The target is a Group II intron maturase-specific domain-containing protein from Pseudomonadota.

Target sequence: MSPCPNGRPDPGARLAAYKRRIRELTSRVGGRGMQEVVARLRSYVNGWRGYFRLAQTPGIWRRLDEWLRHRLRAIQLKQWKHSHRIYQALLKLGAPAPIARRVAAKRLGWWRNSNRHLKYVLTIAYFDKLGVPRLL

Starting binder: NNDEDLMNDEEVIEMAWLILAYRALGKISKYEAKLQMEGLLDHAEKDPKTSKEVVEWVKRMMKKHGL

A model of the two together, with the target as the first chain:
């Protein structure tokens, strides 16, 4: 496990270590896992934010924040795809059966198109209000 | 890339149903569901490809489900 910035690796190695650590911290997200993920992320990301201020690369910070949010959206979408009970829940909520079938069966369509559309639902404000940290 | 990122009526309706289903299954909290539906509604209200009928439908669904 790479330490939070205390060493002298080149910039590429540090970015790879950051991404690797984020993947580890987000690897086991459950239904209420977003708040657990936030708790695990906060200390690590805030430490890197301090280091990045000294290194002075704002464009990289923005890109890493976007990558983190994209990863969180993908994790949430994957959890949604794996629910075996979505169809039954939709019928109980009163969804028309064709809609319930499409929503419950979404696979590659959600993955390709819905990642772009998920940013309108899982917004920066959404993640901020949940306490997800940012480098910027 | 704005037009390609916009949701049409069908996509808005399907996203709203997904949020409601995940709330009903306890996979997201009521607070998370509220925030997600508010984001969806804000997008739908600003998106010229989303009909007024669907915008009003989203509002009705939020009210019906206490969001």
């Amino acid at each position: 496990m790479s330490p939070c910035p205390n060493g002298r690796p080149d910039p590429g190695a540090r970015l790879a270590a950051y991404k690797r650590r984020i993947r580890e911290l987000t690897s086991r997200v459950g239904g209420r896992g977003m708040q657990e993920v936030v708790a695990r992320l906060r200390s690590y990301v805030n430490g890197w934010r301090g280091y990045f201020r000294l290194a002075q690369t704002p464009g990289i910070w923005r890109r890493l924040d976007e990558w983190l949010r994209h990863r969180l959206r993908a994790i949430q979408l994957k959890q949604w795809k794996h629910s075996h009970r979505i169809y039954q829940a939709l019928l109980k909520l009163g969804a028309p059966a064709p809609i319930a079938r499409r929503v419950a069966a979404k696979r590659l369509g959600w993955w390709r198109n819905s990642n772009r559309h998920l940013k309108y639902v899982l917004t920066i404000a959404y993640f901020d209000k949940l306490g997800v940290p940012r480098l910027l | 890339n704005n037009d390609e990122d916009l949701m049409n009526d069908e996509e808005v309706i399907e996203m709203a149903w997904l949020i409601l289903a995940y709330r009903a299954l306890g996979k997201i909290s009521k607070y998370e569901a509220k925030l997600q539906m508010e984001g969806l509604l804000d997008h739908a209200e600003k998106d010229p490809k989303t009909s007024k009928e669907v915008v009003e439908w989203v509002k009705r669904m939020m009210k019906k489900h206490g969001l």

Every structure and outcome here is a computed prediction, with no binding measured.

The first design puts leucine in place of the binder's Met15 and histidine in place of Lys27. The modelled interface is essentially unchanged, so the starting binder remains the template, the best design so far. In helix 1, Met15 lies against target Trp110, Leu118 and Val121; leucine keeps Val121 and trades the others for Trp111, plausibly an even hydrophobic exchange. Loop position 27 only grazes the target either way.

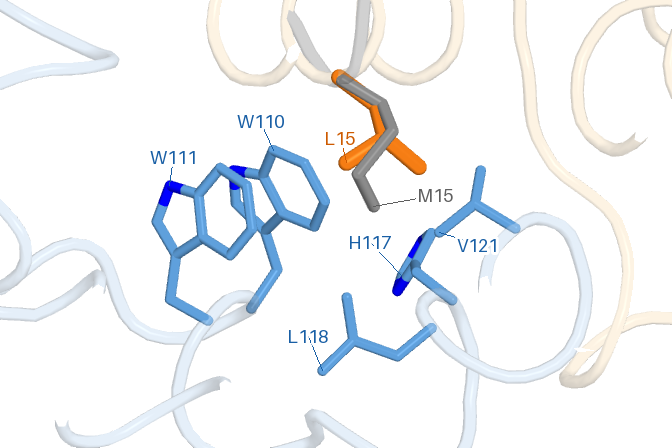
Leucine (orange) in place of Met15 (gray), with target residues including Trp110, Trp111 and Val121 in blue. Dashes in these pictures mark polar contacts in a single prediction; a bond that most other predictions lack is treated as absent in the text.

With threonine in place of Leu6 and phenylalanine in place of Leu25, the modelled interface deteriorates. Loop position 6 stays peripheral, and phenylalanine meets target Arg85, Ile86 and Ala89 as leucine does. Elsewhere, binder Met15 gains target His117, while binder Glu32 loses its hydrogen bond to target Tyr126. The contacts at the mutated positions offer no clear explanation.

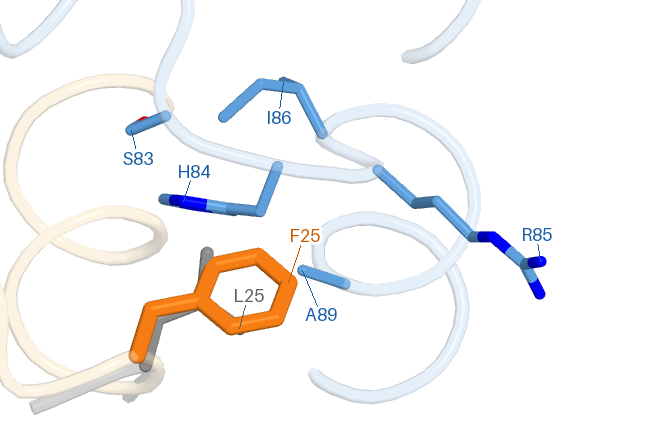
Phenylalanine in place of Leu25, beside target Arg85, Ile86 and Ala89.

Phenylalanine in place of Met7 and arginine in place of Glu10 make the modelled interface deteriorate sharply. In the template, Met7 rests on target His117 from the opening loop, and Glu10 in helix 1 forms a salt bridge with target Arg102. The mutant cannot be placed reliably, so repulsion between the arginines is only a possibility.

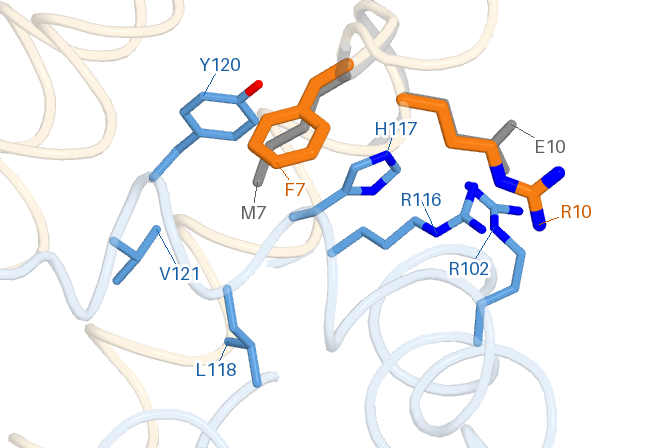
Phenylalanine in place of Met7 and arginine in place of Glu10, overlaid on the template's pose near target His117 and Arg102.

Next comes glutamine in place of both Met15 and Tyr22, and the modelled interface deteriorates severely. The template's Tyr22, in helix 1, lies against target Gln79, Trp80, Ser83 and Ile86 and hydrogen-bonds to the backbone of Gln79 and Trp80. No dependable pose emerges, perhaps because polar amides poorly replace the hydrophobic surface at both positions.

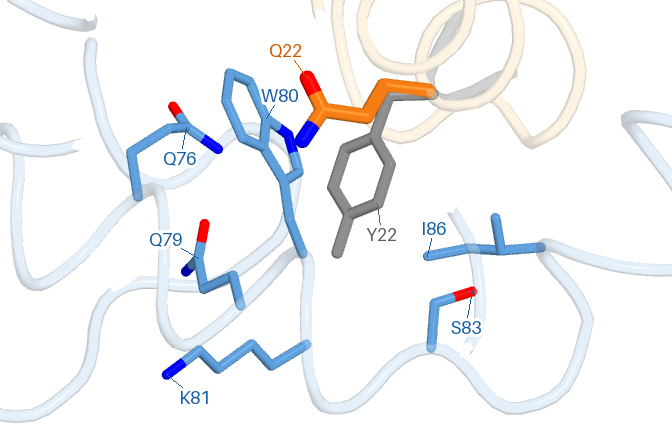
Glutamine in place of Tyr22, overlaid on the template's pose near target Trp80 and Ile86.

Lysine in place of Tyr22, on its own, also makes the modelled interface deteriorate greatly. The binder's placement becomes uncertain, and this time position 22 is responsible. A charged amine probably suits the nonpolar surface of target Trp80 and Ile86 badly.

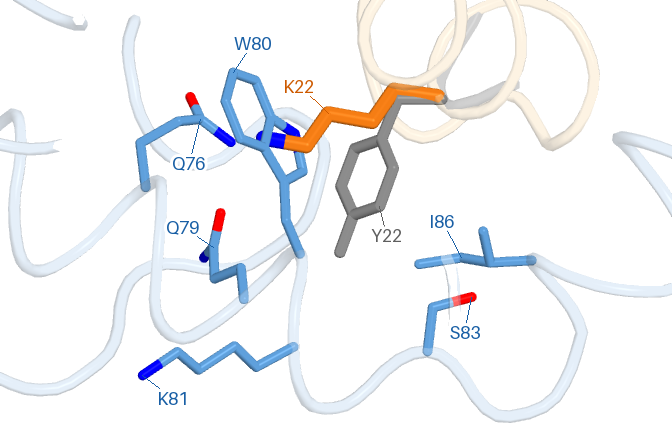
Lysine in place of Tyr22, superimposed on the template's pose beside target Gln79, Trp80 and Ile86.

Another design has glutamine in place of Asn1, tyrosine in place of Glu10 and leucine in place of Glu32. The modelled interface deteriorates steeply, leaving no trustworthy pose. Binder Asn1 has no consistent contact, so likelier causes are removing Glu10's salt bridge to target Arg102, or the hydrogen bond from Glu32 in helix 2 to target Tyr126.

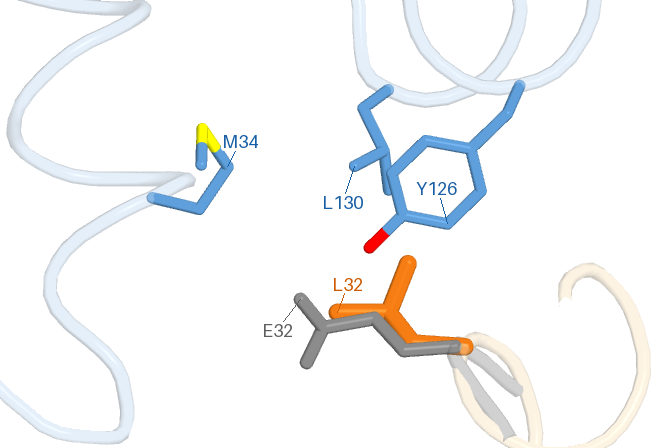
Leucine in place of Glu32, overlaid on the template's pose near target Tyr126 and Leu130.

With tyrosine in place of Gln36, the modelled interface deteriorates. From helix 2, both side chains touch target Trp80, Val121, Leu122 and Tyr126 and hydrogen-bond to Tyr126. However, binder Leu18 loses target Trp80 and binder Leu40 loses target Val121, suggesting that the rigid ring disturbs neighbouring packing.

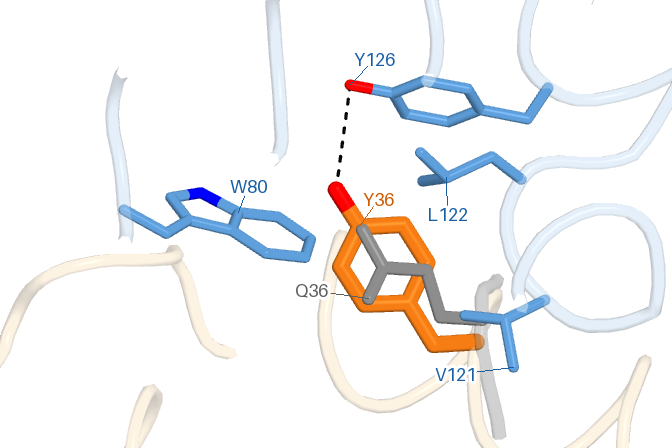
Tyrosine in place of Gln36, among target Trp80, Val121, Leu122 and Tyr126.

Histidine in place of Leu6, phenylalanine in place of Leu35 and lysine in place of Gln36 come together, and the modelled interface deteriorates drastically. The template's Leu35, in helix 2, leans on target Tyr126 and Lys129. A charge in the largely hydrophobic surroundings of position 36 may be costly, but the pose is unreliable and no mutation is isolated.

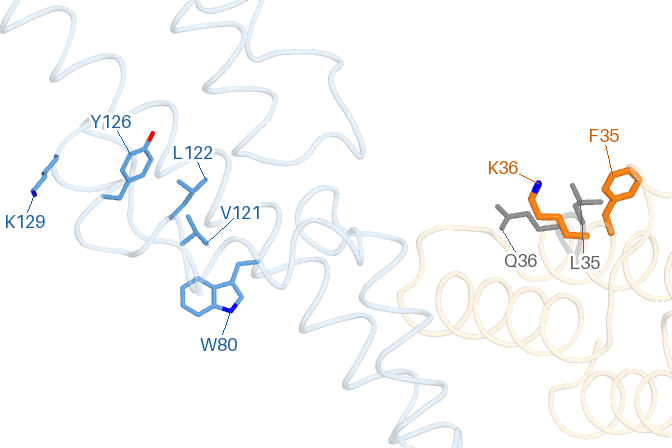
Lysine in place of Gln36 and phenylalanine in place of Leu35, near target Val121, Tyr126 and Lys129.

With glutamine in place of Glu10 and phenylalanine in place of Leu18, the modelled interface improves, and this design becomes the template. In helix 1, phenylalanine keeps leucine's contacts with target Trp80, Val103 and Trp110 and also reaches Trp111. Gln10 gives up the salt bridge and merely brushes target Arg102. Fuller aromatic packing plausibly outweighs that loss.

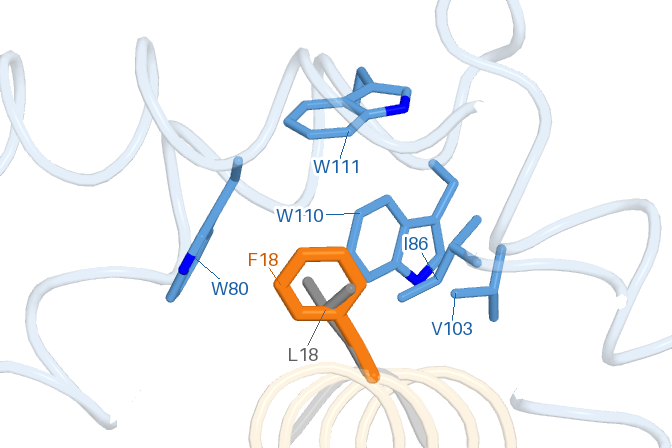
Phenylalanine in place of Leu18, among target Trp80, Val103, Trp110 and Trp111.

Serine in place of Leu20 and phenylalanine in place of Leu35 make the modelled interface deteriorate heavily, with no credible placement. Binder Leu20 only skims target Leu93, though serine might destabilize helix 1. Alternatively, a ring at 35, present in an earlier failure too, may fit poorly against target Tyr126 and Lys129.

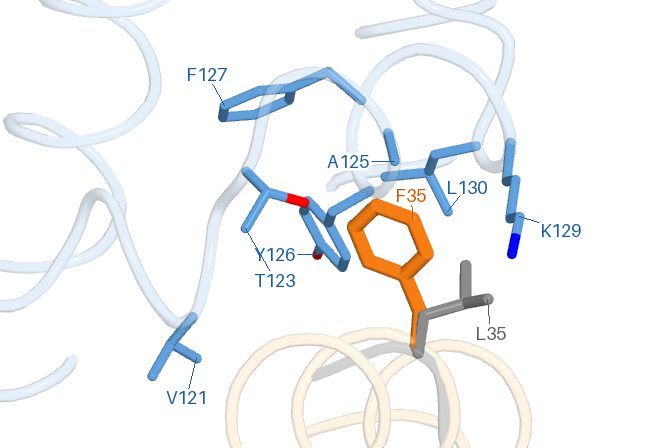
Phenylalanine in place of Leu35, overlaid on the template's pose beside target Tyr126 and Lys129.

The next design carries glutamate in place of Asp5, leucine in place of Phe18 and glutamine in place of Leu35; its modelled interface deteriorates. Loop position 5 loses a salt bridge to target Lys119, and position 18 loses target Trp80 and Trp110. Gln35 keeps target Tyr126 and hydrogen-bonds to Lys129, apparently without compensating. This supports a ring at 18 without isolating its effect.

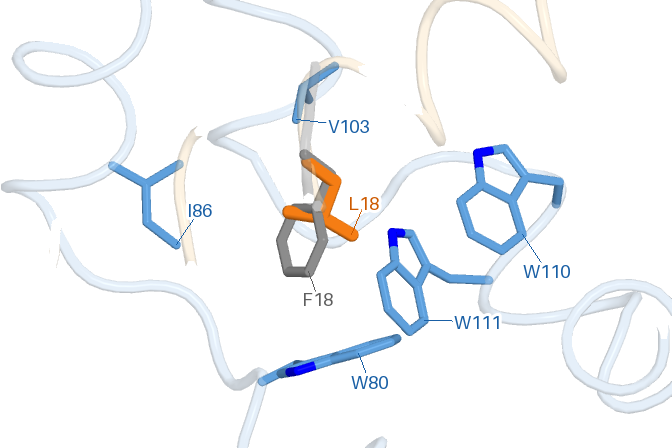
Leucine in place of Phe18, near target Trp80, Val103, Trp110 and Trp111.

When tryptophan stands in place of Gln36, the modelled interface deteriorates. The indole adds target Gln76 and Trp80 but forfeits the hydrogen bond to Tyr126. Meanwhile, binder Phe18 loses target Trp111 and binder Tyr31 loses target Leu130. Like tyrosine, this bulky ring seems to fit at the expense of other contacts.

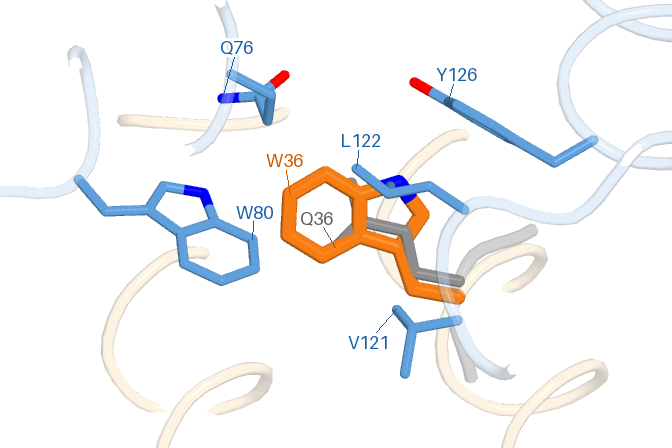
Tryptophan in place of Gln36, with target Gln76, Trp80 and Tyr126.

Aspartate in place of Glu14, isoleucine in place of Ser29 and arginine in place of Tyr31 make the modelled interface deteriorate sharply. In the template, Glu14 in helix 1 pairs with target Arg102 and touches Val103 and Trp110, while Tyr31 in helix 2 meets target Leu130. Binder Ser29, in a loop, has no lasting contact. Without a reliable pose, the cause stays unresolved.

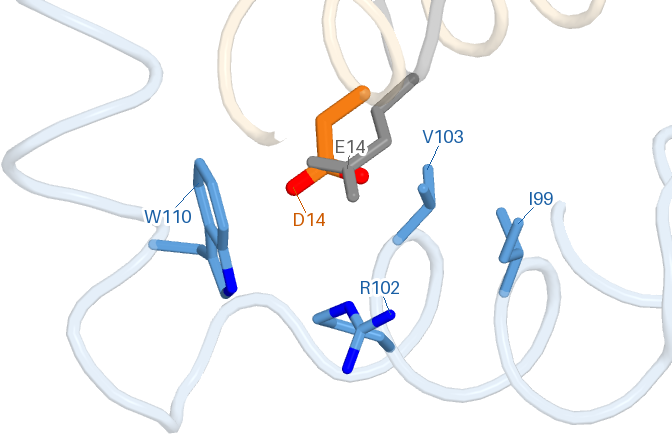
Aspartate in place of Glu14, near target Arg102, Val103 and Trp110.

With methionine in place of Gln36, the modelled interface improves, giving a new template. Methionine retains target Val121, Leu122 and Tyr126 and adds Trp80, although the hydrogen bond to Tyr126 disappears. Tryptophan reaches Trp80 too, so the likely advantage is a flexible nonpolar chain that fills the site without crowding it.

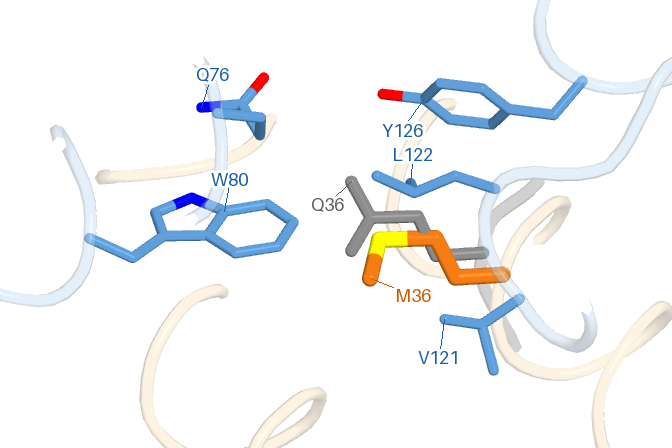
Methionine in place of Gln36, among target Trp80, Val121, Leu122 and Tyr126.

Threonine in place of Leu6 is paired with tyrosine in place of Gln10, and the modelled interface deteriorates. Position 6 still grazes target Tyr120 but no longer His117; position 10 still grazes target Arg102 but no longer Ile99. Such faint contacts do little to explain the result.

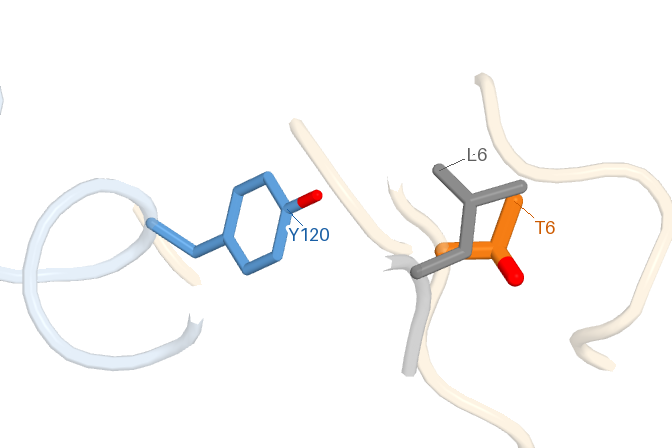
Threonine in place of Leu6, beside target Tyr120.

With aspartate in place of Glu14 and methionine in place of both Tyr22 and Glu32, the modelled interface improves, and all three mutations are kept. Asp14 preserves the salt bridge to target Arg102 and trades Trp110 for Leu108, so its earlier failure evidently depends on context. Met22 loses the backbone hydrogen bond but still covers target Trp80 and Ile86, suggesting that nonpolar character is what lysine and glutamine lack. Met32 adds target Lys129 to Tyr126 and Leu130.

Elsewhere, binder Leu6 gains a backbone hydrogen bond to target His117, and binder Gln10 and Met15 settle against target Arg102 and Leu118, respectively. Binder Leu35 loses target Tyr126, and binder Leu40 loses a backbone hydrogen bond to target Tyr120. No single mutation can take the credit.

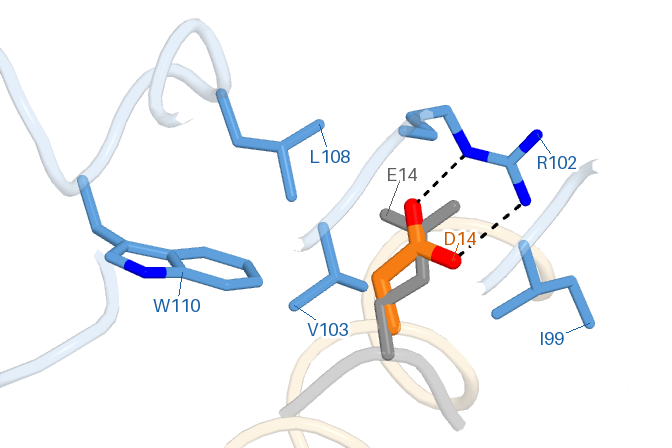
Aspartate in place of Glu14, with target Arg102, Val103, Leu108 and Trp110.

This design is the best overall, with a confidently predicted interface far better than the starting one. It carries Gln10, Asp14, Phe18, Met22, Met32 and Met36.

Final binder: NNDEDLMNDQEVIDMAWFILAMRALGKISKYMAKLMMEGLLDHAEKDPKTSKEVVEWVKRMMKKHGL

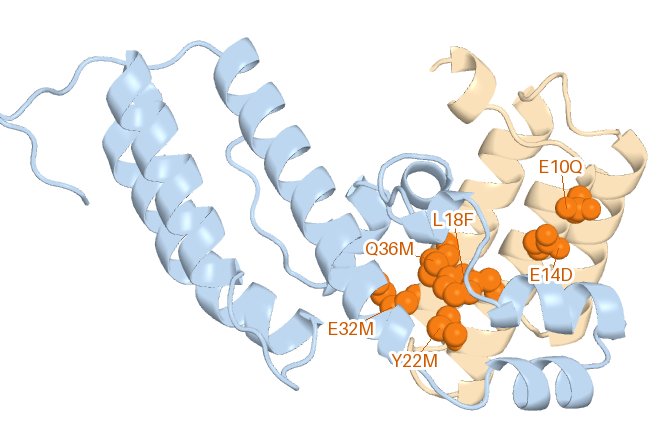
The final complex, with the target pale blue, the binder pale orange and the mutated side chains as orange spheres.

The predictions favor a binder whose two helices cover the hydrophobic surface around target Trp80. They point to phenylalanine at binder position 18 among the target's tryptophans, methionine or tyrosine at 22 against target Trp80 and Ile86, and, most directly, flexible methionine at 36. Methionine or leucine serves at 15, and methionine fits at 32. Binder Trp17, Ala21, Ala24 and Leu25 extend the nonpolar face over target Ile86, Leu90 and Leu93, though only Leu25 is varied here. Around this core, the favored designs keep acidic side chains at 5 and 14, facing target Lys119 and Arg102, while the salt bridge from 10 is dispensable.

The predictions argue most clearly against lysine at binder position 22 and bulky aromatic rings at 36. Glutamine at 15 or 22, lysine at 36, phenylalanine at 35, threonine at 6, and arginine or tyrosine at 10 also look unfavorable, but each appears only alongside other mutations.